# Mutating a minibinder against a bacterial DUF1854 protein

The starting design is a 69-residue minibinder, two helices joined by a loop, set against a bacterial DUF1854 domain-containing protein.

Target: MSTARGYSYQDFLLDPAQMSFSRSERGSLILTLDGQDYTDLKVRRAFPLEEAAHYIGVFAANGDEIGLLEDPQQLDANSRQALLDELDKVYFHPVITAFNSLDEEFGVLRGEIETTSGRRQLEIRGYRTNVRMLSQGRAIVEDVDGNRYLIEDWRTLPQQTREILGL

Starting design: MTLEELREERAARRRRYRELWRQFIELFAEFDFPGLEPEDLTPEELEKYREARELFEEIRRLREEEARD

The predicted pose of the binder on its target:
């Protein structure tokens, strides 16, 4: 609601001709819009179930709504690639194939996991677990950095692991 | 229809349009949908997704009406 752009008839839908995406040296996404740079953006699909390729919400680092991009294909090629790569990071969830270790101490969950994208260190701080059950025995695990991992069937996990994750 | 009545009809459509966007943005800003299958959503999450979809479809209809006028 309280964005810098306001909510006029044309303001929430972004003009692809006035925007470009690039990456910082550290790889974070940058939007240049009407001569203004926004760093550390968050991007989300508005309708991931039906129209995943269209209607990309763009949010500033503080969570304020910048606007909605109707179709990434309307962007210049470099901007389109940067945005699509970022969306892939947000929506591609590596599958956990093994928990090499998993412990809880003082409300912090730490472990080493094997995933379809390689070995990762898992840390959930300030919570007992950041685990969301899905249908058909699946679950999503989110770490302190916002990385999301898929458990394809939590019912096959060892009982100690399930108890630590709250499954 | 008088010119004044036509102006008011279009002003009302534009007010409705802005209100729909406000409602949509509030839902979208608070809902971090995981992007998996429909059956993975709780009933509450699915209801919010459907509500956002309905708002957006009405926004599209109003955009089309404005373009034709």
């Amino acid at each position: 609601m309280s964005t810098a752009r306001g909510y006029s008839y044309q303001d929430f839908l972004l003009d692809p001709a006035q925007m470009s995406f690039s990456r910082s040296e550290r790889g974070s996404l940058i939007l240049t819009l009407d001569g203004q740079d926004y760093t550390d953006l968050k991007v989300r699909r508005a309708f991931p179930l039906e129209e995943a390729a269209h209607y990309i919400g763009v949010f500033a680092a503080n969570g304020d709504e910048i606007g909605l991009l109707e179709d990434p294909q309307q962007l210049d090629a470099n901007s389109r690639q940067a945005l699509l790569d970022e969306l892939d990071k947000v929506y591609f969830h590596p599958v956990i194939t093994a928990f090499n270790s998993l412990d809880e101490e003082f409300g912090v969950l730490r472990g080493e996991i094997e995933t379809t994208s390689g070995r990762r260190q898992l840390e959930i701080r300030g919570y007992r677990t950041n685990v969301r059950m899905l249908s058909q025995g699946r679950a999503i695990v989110e770490d302190v950095d916002g990385n999301r991992y898929l458990i394809e069937d939590w019912r096959t996990l060892p009982q100690q692991t399930r108890e630590i994750l709250g499954l | 229809m008088t010119l004044e009545e036509l102006r008011e009809e279009r002003a009302a459509r534009r007010r409705r349009y802005r209100e729909l966007w406000r409602q949509f943005i509030e839902l979208f800003a608070e809902f971090d949908f995981p992007g998996l299958e429909p059956e993975d959503l709780t009933p509450e999450e699915l209801e919010k997704y459907r509500e956002a979809r309905e708002l957006f479809e009405e926004i599209r209809r109003l955009r089309e009406e404005e373009a034709r006028d």

Helix 1 lies against the target's Tyr9, Phe12, Phe59 and Leu68. The loop reaches toward the target's Leu134 and Arg138, and helix 2 covers its stretch from Phe47 to Glu51.

Every structure and binding effect here is a model prediction, not an experimental finding. Each mutant is built from and compared with the reference, the best design so far.

## L41E/Y49V/E66L

Q: Binder Tyr49 packs along the target's Phe47 to Glu50, hydrogen-bonding to Glu50 and the Leu49 backbone. Binder Leu41 grazes target Leu49, and binder Glu66 meets target Tyr9. True or false: this mutant is predicted to bind less tightly.

A: True, far less tightly. Val49 only brushes target Glu50, and Leu66 loses contact. Removing the tyrosine's ring and hydroxyl is the likeliest cost, though it is not tested alone.

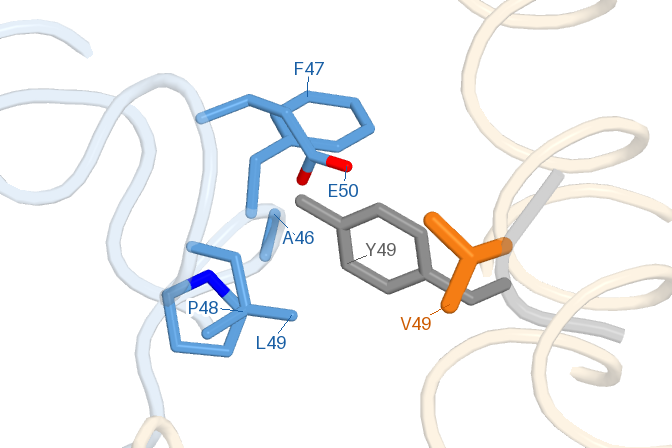
Y49V beside target Ala46 to Glu50, with the old side chain gray, the new one orange and target residues blue. Here and below, any dashes link polar atoms that lie close in one sampled model; the description keeps to bonds found in a majority of the models.

## P38Q/F56E

Q: Binder Pro38 rests on target Leu49, and binder Phe56 on target Phe47, Tyr55 and Leu68. Is this pair likely to reinforce the interaction?

A: No, it is predicted to undermine it severely. The pose shifts, Gln38 makes only slight contact, and Glu56 keeps just target Tyr55, now with a hydrogen bond. A carboxylate probably suits this hydrophobic patch poorly.

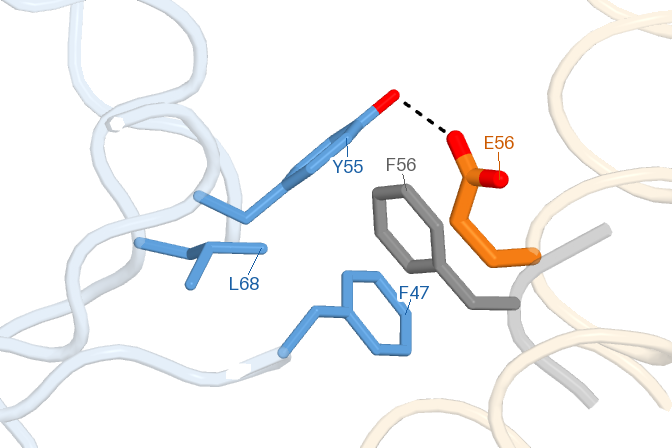
F56E with target Phe47, Tyr55 and Leu68.

## E37K/R60K

Q: Binder Glu37 skims target Leu49 and Arg138, while binder Arg60 forms a salt bridge with target Glu51. Would ordering this mutant give me a better binder?

A: No, an equivalent one is expected. Lys37 remains peripheral and Lys60 loses the salt bridge, which suggests that the bridge contributes little.

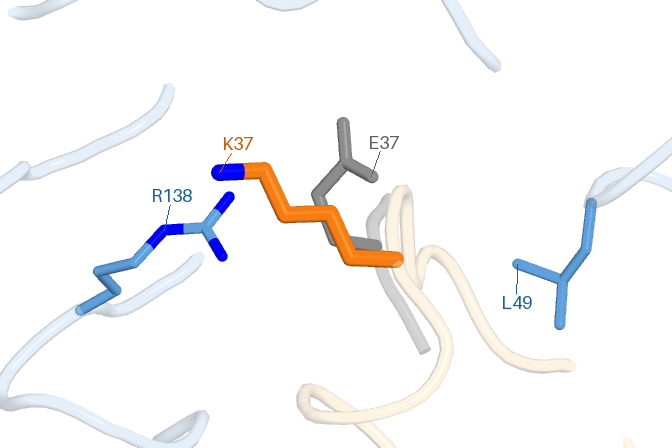
E37K near target Leu49 and Arg138.

## P38L/Y49V/R60I

Q: Binder Pro38 and Tyr49 both touch target Leu49, and binder Arg60 pairs with target Glu51. In the model, do these mutations tighten or loosen the complex?

A: They loosen it greatly, leaving no reliable pose to inspect. Y49V is again a suspect, but the other mutations may contribute.

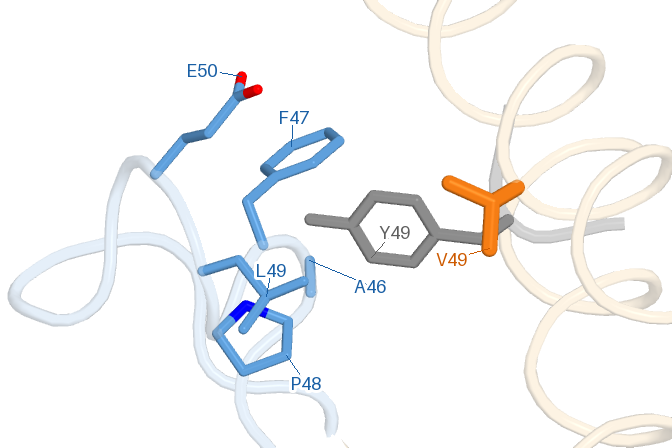
Y49V with target Ala46 to Glu50.

## F28Y/F33V/A52R

Q: Binder Phe28 packs against target Arg44 to Ala46, Gly57 and Phe59. Binder Phe33 grazes target Pro48 and Tyr91, and binder Ala52 grazes target Phe47. True or false: predicted binding is weaker.

A: True, much weaker. Tyr28 hydrogen-bonds to the target backbone at Arg44 and Gly57, as Arg52 does at Ala46, but binder Ala29 and Phe31 lose their backbone bonds to target Arg44. The larger polar groups may crowd this surface, and shrinking Phe33 could also matter.

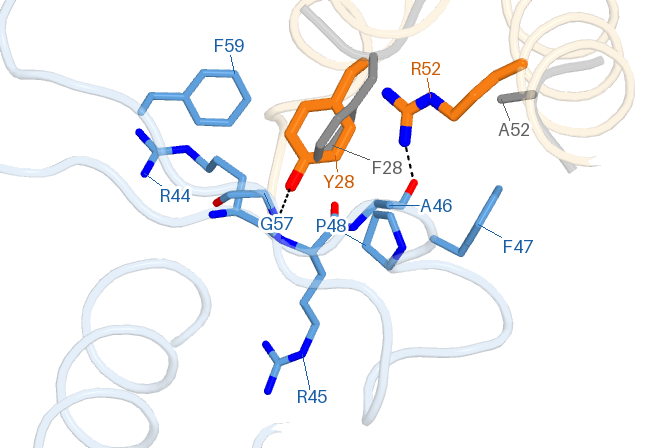
F28Y and A52R with target Arg44 to Pro48, Gly57 and Phe59.

## E37R/Y49W/A52L

Q: Binder Glu37 lies near target Arg138, binder Tyr49 bonds to target Leu49 and Glu50, and binder Ala52 skims target Phe47. Are these mutations likely to reinforce the interaction?

A: No, they likely undermine it. Trp49 still packs on target Leu49 and Glu50 but makes neither hydrogen bond, and Arg37 puts a positive charge beside target Arg138. Either could explain the loss.

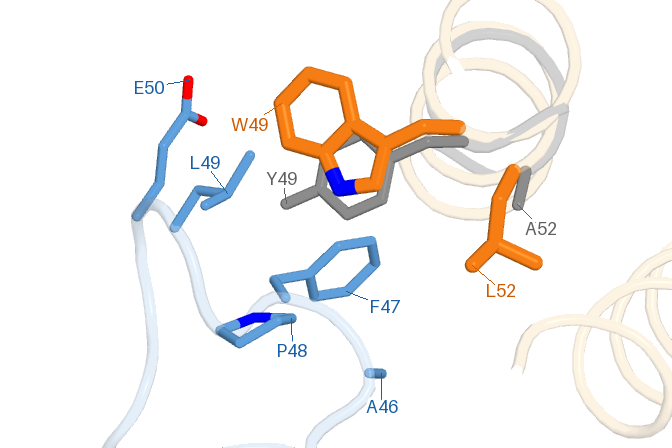
Y49W and A52L along target Ala46 to Glu50.

## P34L/Y49F/R63L

Q: Binder Pro34 lightly touches target Tyr91 and Arg132, binder Tyr49 covers target Phe47 to Glu50, and binder Arg63 packs on target Tyr9 and Leu13. Would this mutant be a better binder to order?

A: No, it is predicted to be far worse, and no dependable pose emerges. Phe49 lacks the tyrosine hydroxyl, but losing a proline could equally unsettle the loop.

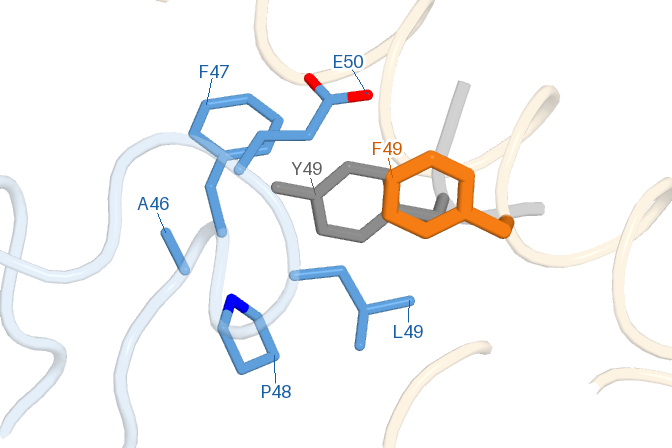
Y49F beside target Ala46 to Glu50.

## W21F/F28V/E51R

Q: Binder Trp21 packs on target Phe12, Leu13 and Leu68, and binder Phe28 spans target Arg44 to Ala46, Gly57 and Phe59. Binder Glu51 has no stable contact. Does the modelled complex tighten or loosen?

A: It tightens, and this mutant becomes the reference. Phe21 retains target Phe12 and Leu68, Val28 retains target Ala46 and Phe59, and Arg51 stays unengaged. The pose shifts, bringing binder Phe24 onto target Ala46 and Leu68. Smaller side chains may let helix 1 settle better, although no single mutation can be credited.

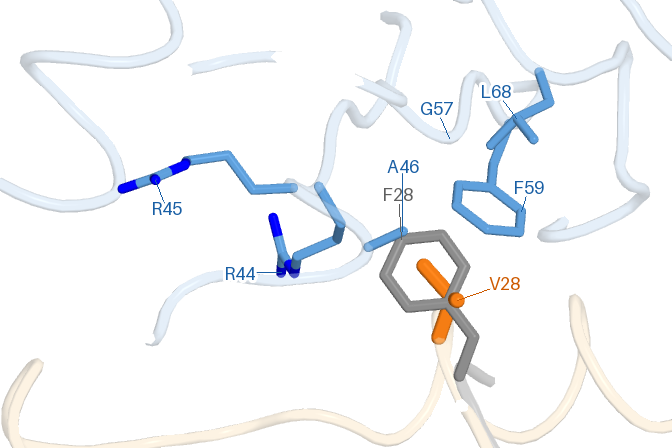
F28V with target Arg44 to Ala46, Gly57, Phe59 and Leu68.

## R14L/L41R/T42K

Q: Binder Arg14 brushes target Tyr9, binder Leu41 now packs on target Leu49, and binder Thr42 grazes target Arg132. True or false: this mutant is expected to bind less tightly.

A: True. Leu14 gains packing on target Tyr7 and Tyr9, but Arg41 leaves target Leu49. That lost hydrophobic contact, with added positive charge near target Arg132, plausibly outweighs the gain.

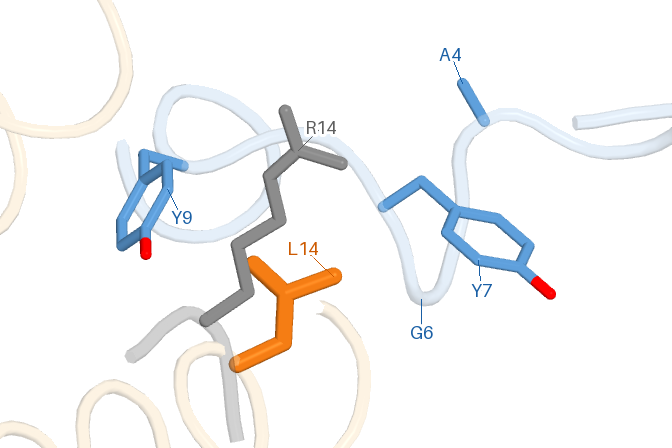
R14L with target Ala4, Gly6, Tyr7 and Tyr9.

## V28L/P38A/A52G

Q: Binder Val28 sits on target Ala46 and Phe59, while binder Pro38 and Ala52 skim target Leu49 and Phe47, respectively. Is the interaction likely to be reinforced?

A: No, it is likely weakened. Leu28 keeps both partners and adds a backbone bond to target Arg44, but binder Phe24 loses target Ala46. Leucine may displace the helix, or Ala38 and Gly52 may make the binder too flexible.

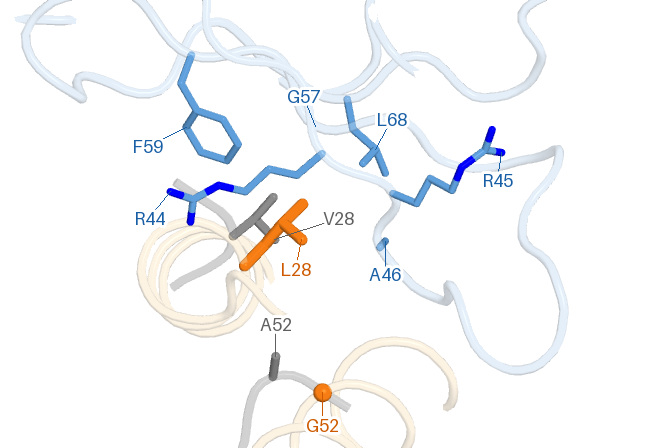
V28L and A52G with target Arg44 to Ala46, Gly57, Phe59 and Leu68.

## L36M/F56M

Q: Binder Leu36 packs on target Pro48, and binder Phe56 on target Phe47 and Tyr55. Would ordering the methionine pair give me a better binder?

A: No, the prediction is a worse one. Both methionines keep those partners, so the contacts explain little. A flexible chain may fit the target's aromatic rings less well than phenylalanine does.

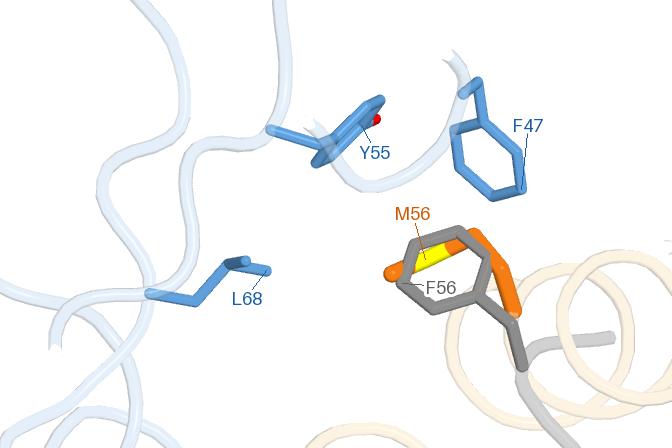
F56M with target Phe47, Tyr55 and Leu68.

## E8R/R22L/R53K

Q: Binder Glu8 and Arg22 have no lasting target contact. Binder Arg53 packs on target Phe47 and forms a salt bridge with target Glu50. Does the computed complex tighten or loosen?

A: It tightens, and these mutations are carried forward. Lys53 preserves both interactions, Leu22 just reaches target Glu65, and Arg8 touches nothing steadily. The contacts do not account for the gain.

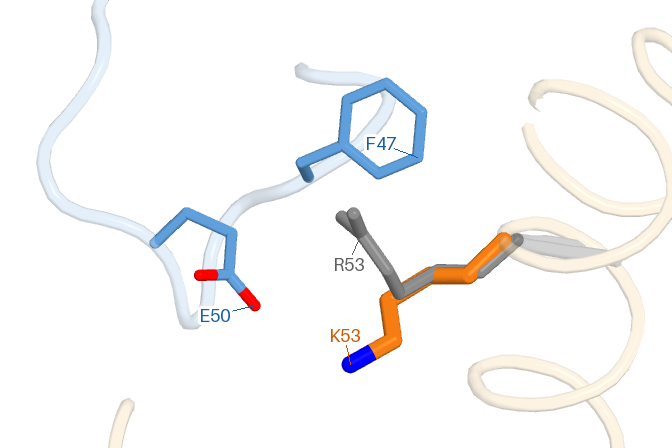
R53K beside target Phe47 and Glu50.

## F31V/E45K/F56M

Q: Binder Phe31 packs on target Ala46 and Pro48, with a backbone bond to target Tyr91. Binder Glu45 pairs with target Arg132, and binder Phe56 meets target Phe47 and Tyr55. True or false: predicted binding weakens.

A: True, and by a wide margin. Met56 keeps its partners, but Val31 and Lys45 both disengage. Losing a ring and reversing a charge beside target Arg132 probably weaken the hold around the loop.

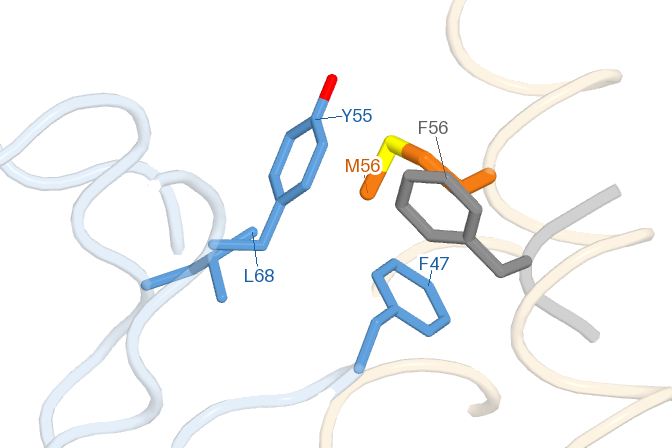
F56M against target Phe47, Tyr55 and Leu68.

## I25L/A29L

Q: Binder Ile25 touches target Phe59 and Glu65, and binder Ala29 touches target Phe59. Are two leucines likely to reinforce the interaction?

A: Yes, likely so, and this mutant is the new reference. Leu25 additionally reaches target Phe12, Gly67 and Leu68, while Leu29 adds target Gly63 and a backbone bond to target Arg44. Together they appear to fill the surface around target Phe59 more completely.

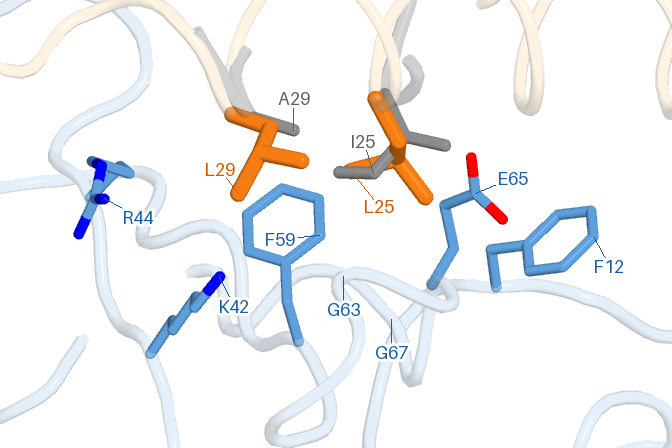
I25L and A29L with target Phe12, Lys42, Arg44, Phe59, Gly63, Glu65 and Gly67.

## L29A/D40N/L41N

Q: Binder Leu29 covers target Phe59 and Gly63, and binder Leu41 rests on target Leu49. Binder Asp40 hydrogen-bonds to target Arg132 and Ser135 and forms a salt bridge with target Arg138. Would ordering this mutant get me a better binder?

A: No, a worse one is expected. Asn40 trades that network for a hydrogen bond to target Arg138, while Ala29 and Asn41 pack less. All three losses could contribute.

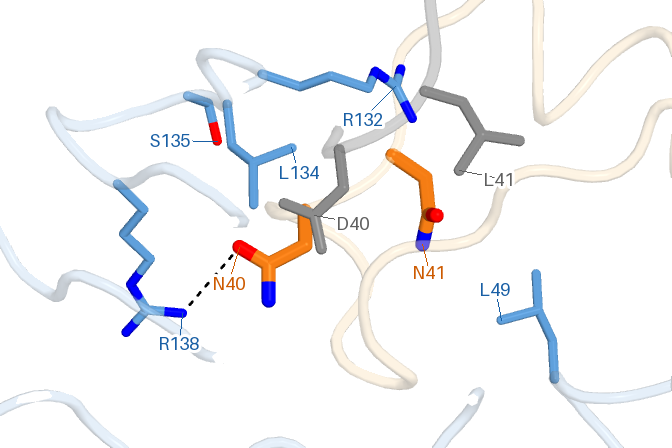
D40N and L41N with target Leu49, Arg132, Leu134, Ser135 and Arg138.

## V28G/R63H

Q: Binder Val28 contacts target Ala46 and Phe59, and binder Arg63 contacts target Leu13. In the model, does this pair tighten or loosen the complex?

A: It loosens it sharply, and the binder cannot be placed with confidence. Glycine probably leaves a gap and destabilizes helix 1, though His63 may share the blame.

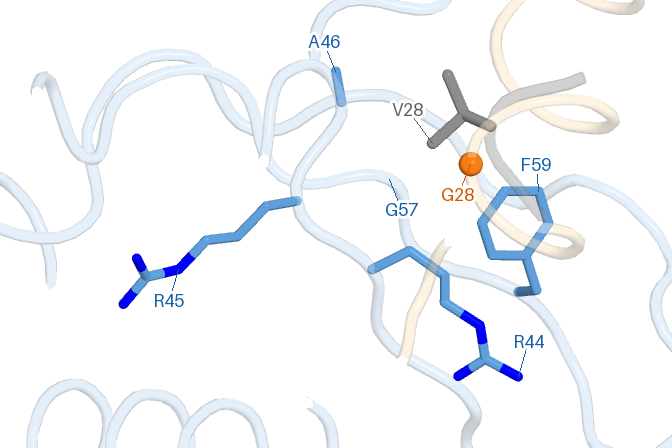
V28G laid onto the reference's pose, with target Arg44 to Ala46, Gly57 and Phe59.

## L25V/F33H/T42I

Q: Binder Leu25 spans target Phe12, Phe59, Glu65, Gly67 and Leu68. Binder Phe33 packs on target Pro48 and Leu49, and binder Thr42 skims target Arg132. True or false: this mutant is predicted to bind less tightly.

A: True, far less tightly. Val25 keeps only target Phe59 and Glu65, His33 turns to target Arg132, and Ile42 makes no stable contact. Reduced hydrophobic packing at 25 and 33 is the probable cause.

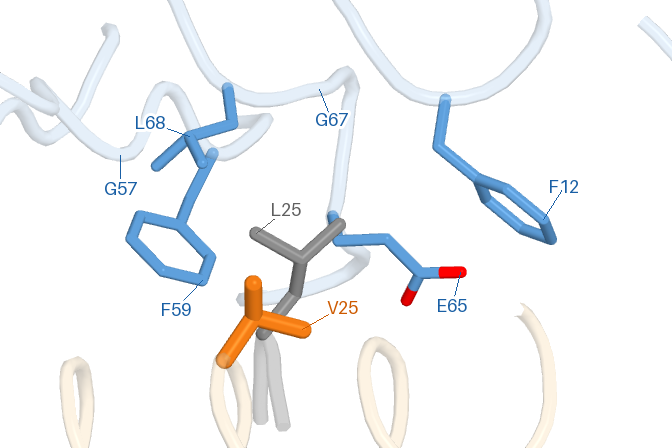
L25V with target Phe12, Gly57, Phe59, Glu65, Gly67 and Leu68.

## The final design and what the target wants

The best design is E8R/W21F/R22L/I25L/F28V/A29L/E51R/R53K. It is predicted to bind far better than the start, with a confidently modelled interface.

Final design: MTLEELRRERAARRRRYRELFLQFLELVLEFDFPGLEPEDLTPEELEKYRRAKELFEEIRRLREEEARD

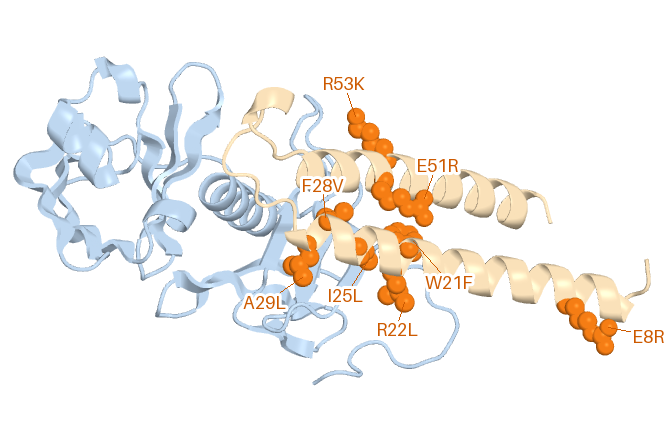
The final complex, with the target pale blue, the binder pale orange and side chains that differ from the start as orange spheres.

Because the mutations come in groups, preferences at single positions remain inferences. On helix 1, the predictions favor closely fitted hydrophobic side chains against target Phe12, Ala46, Phe59 and Leu68: phenylalanine at 21 and 24, leucine at 25 and 29, and valine at 28.

In the binder's loop, they favor Phe31, Phe33, Leu36 and Leu41 around target Pro48 and Leu49, with both prolines kept and Asp40 facing target Ser135 and Arg138. On helix 2, they favor Glu45 opposite target Arg132, Tyr49 for both packing and hydrogen bonds, a positive residue at 53 for target Glu50, and Phe56 against target Phe47 and Tyr55.

They argue against replacing binder Tyr49 or Phe56, putting glycine or larger side chains at 28, shortening Leu25, or reversing the charge at 45. Extra hydrogen bonds do not reliably compensate for a poorer fit.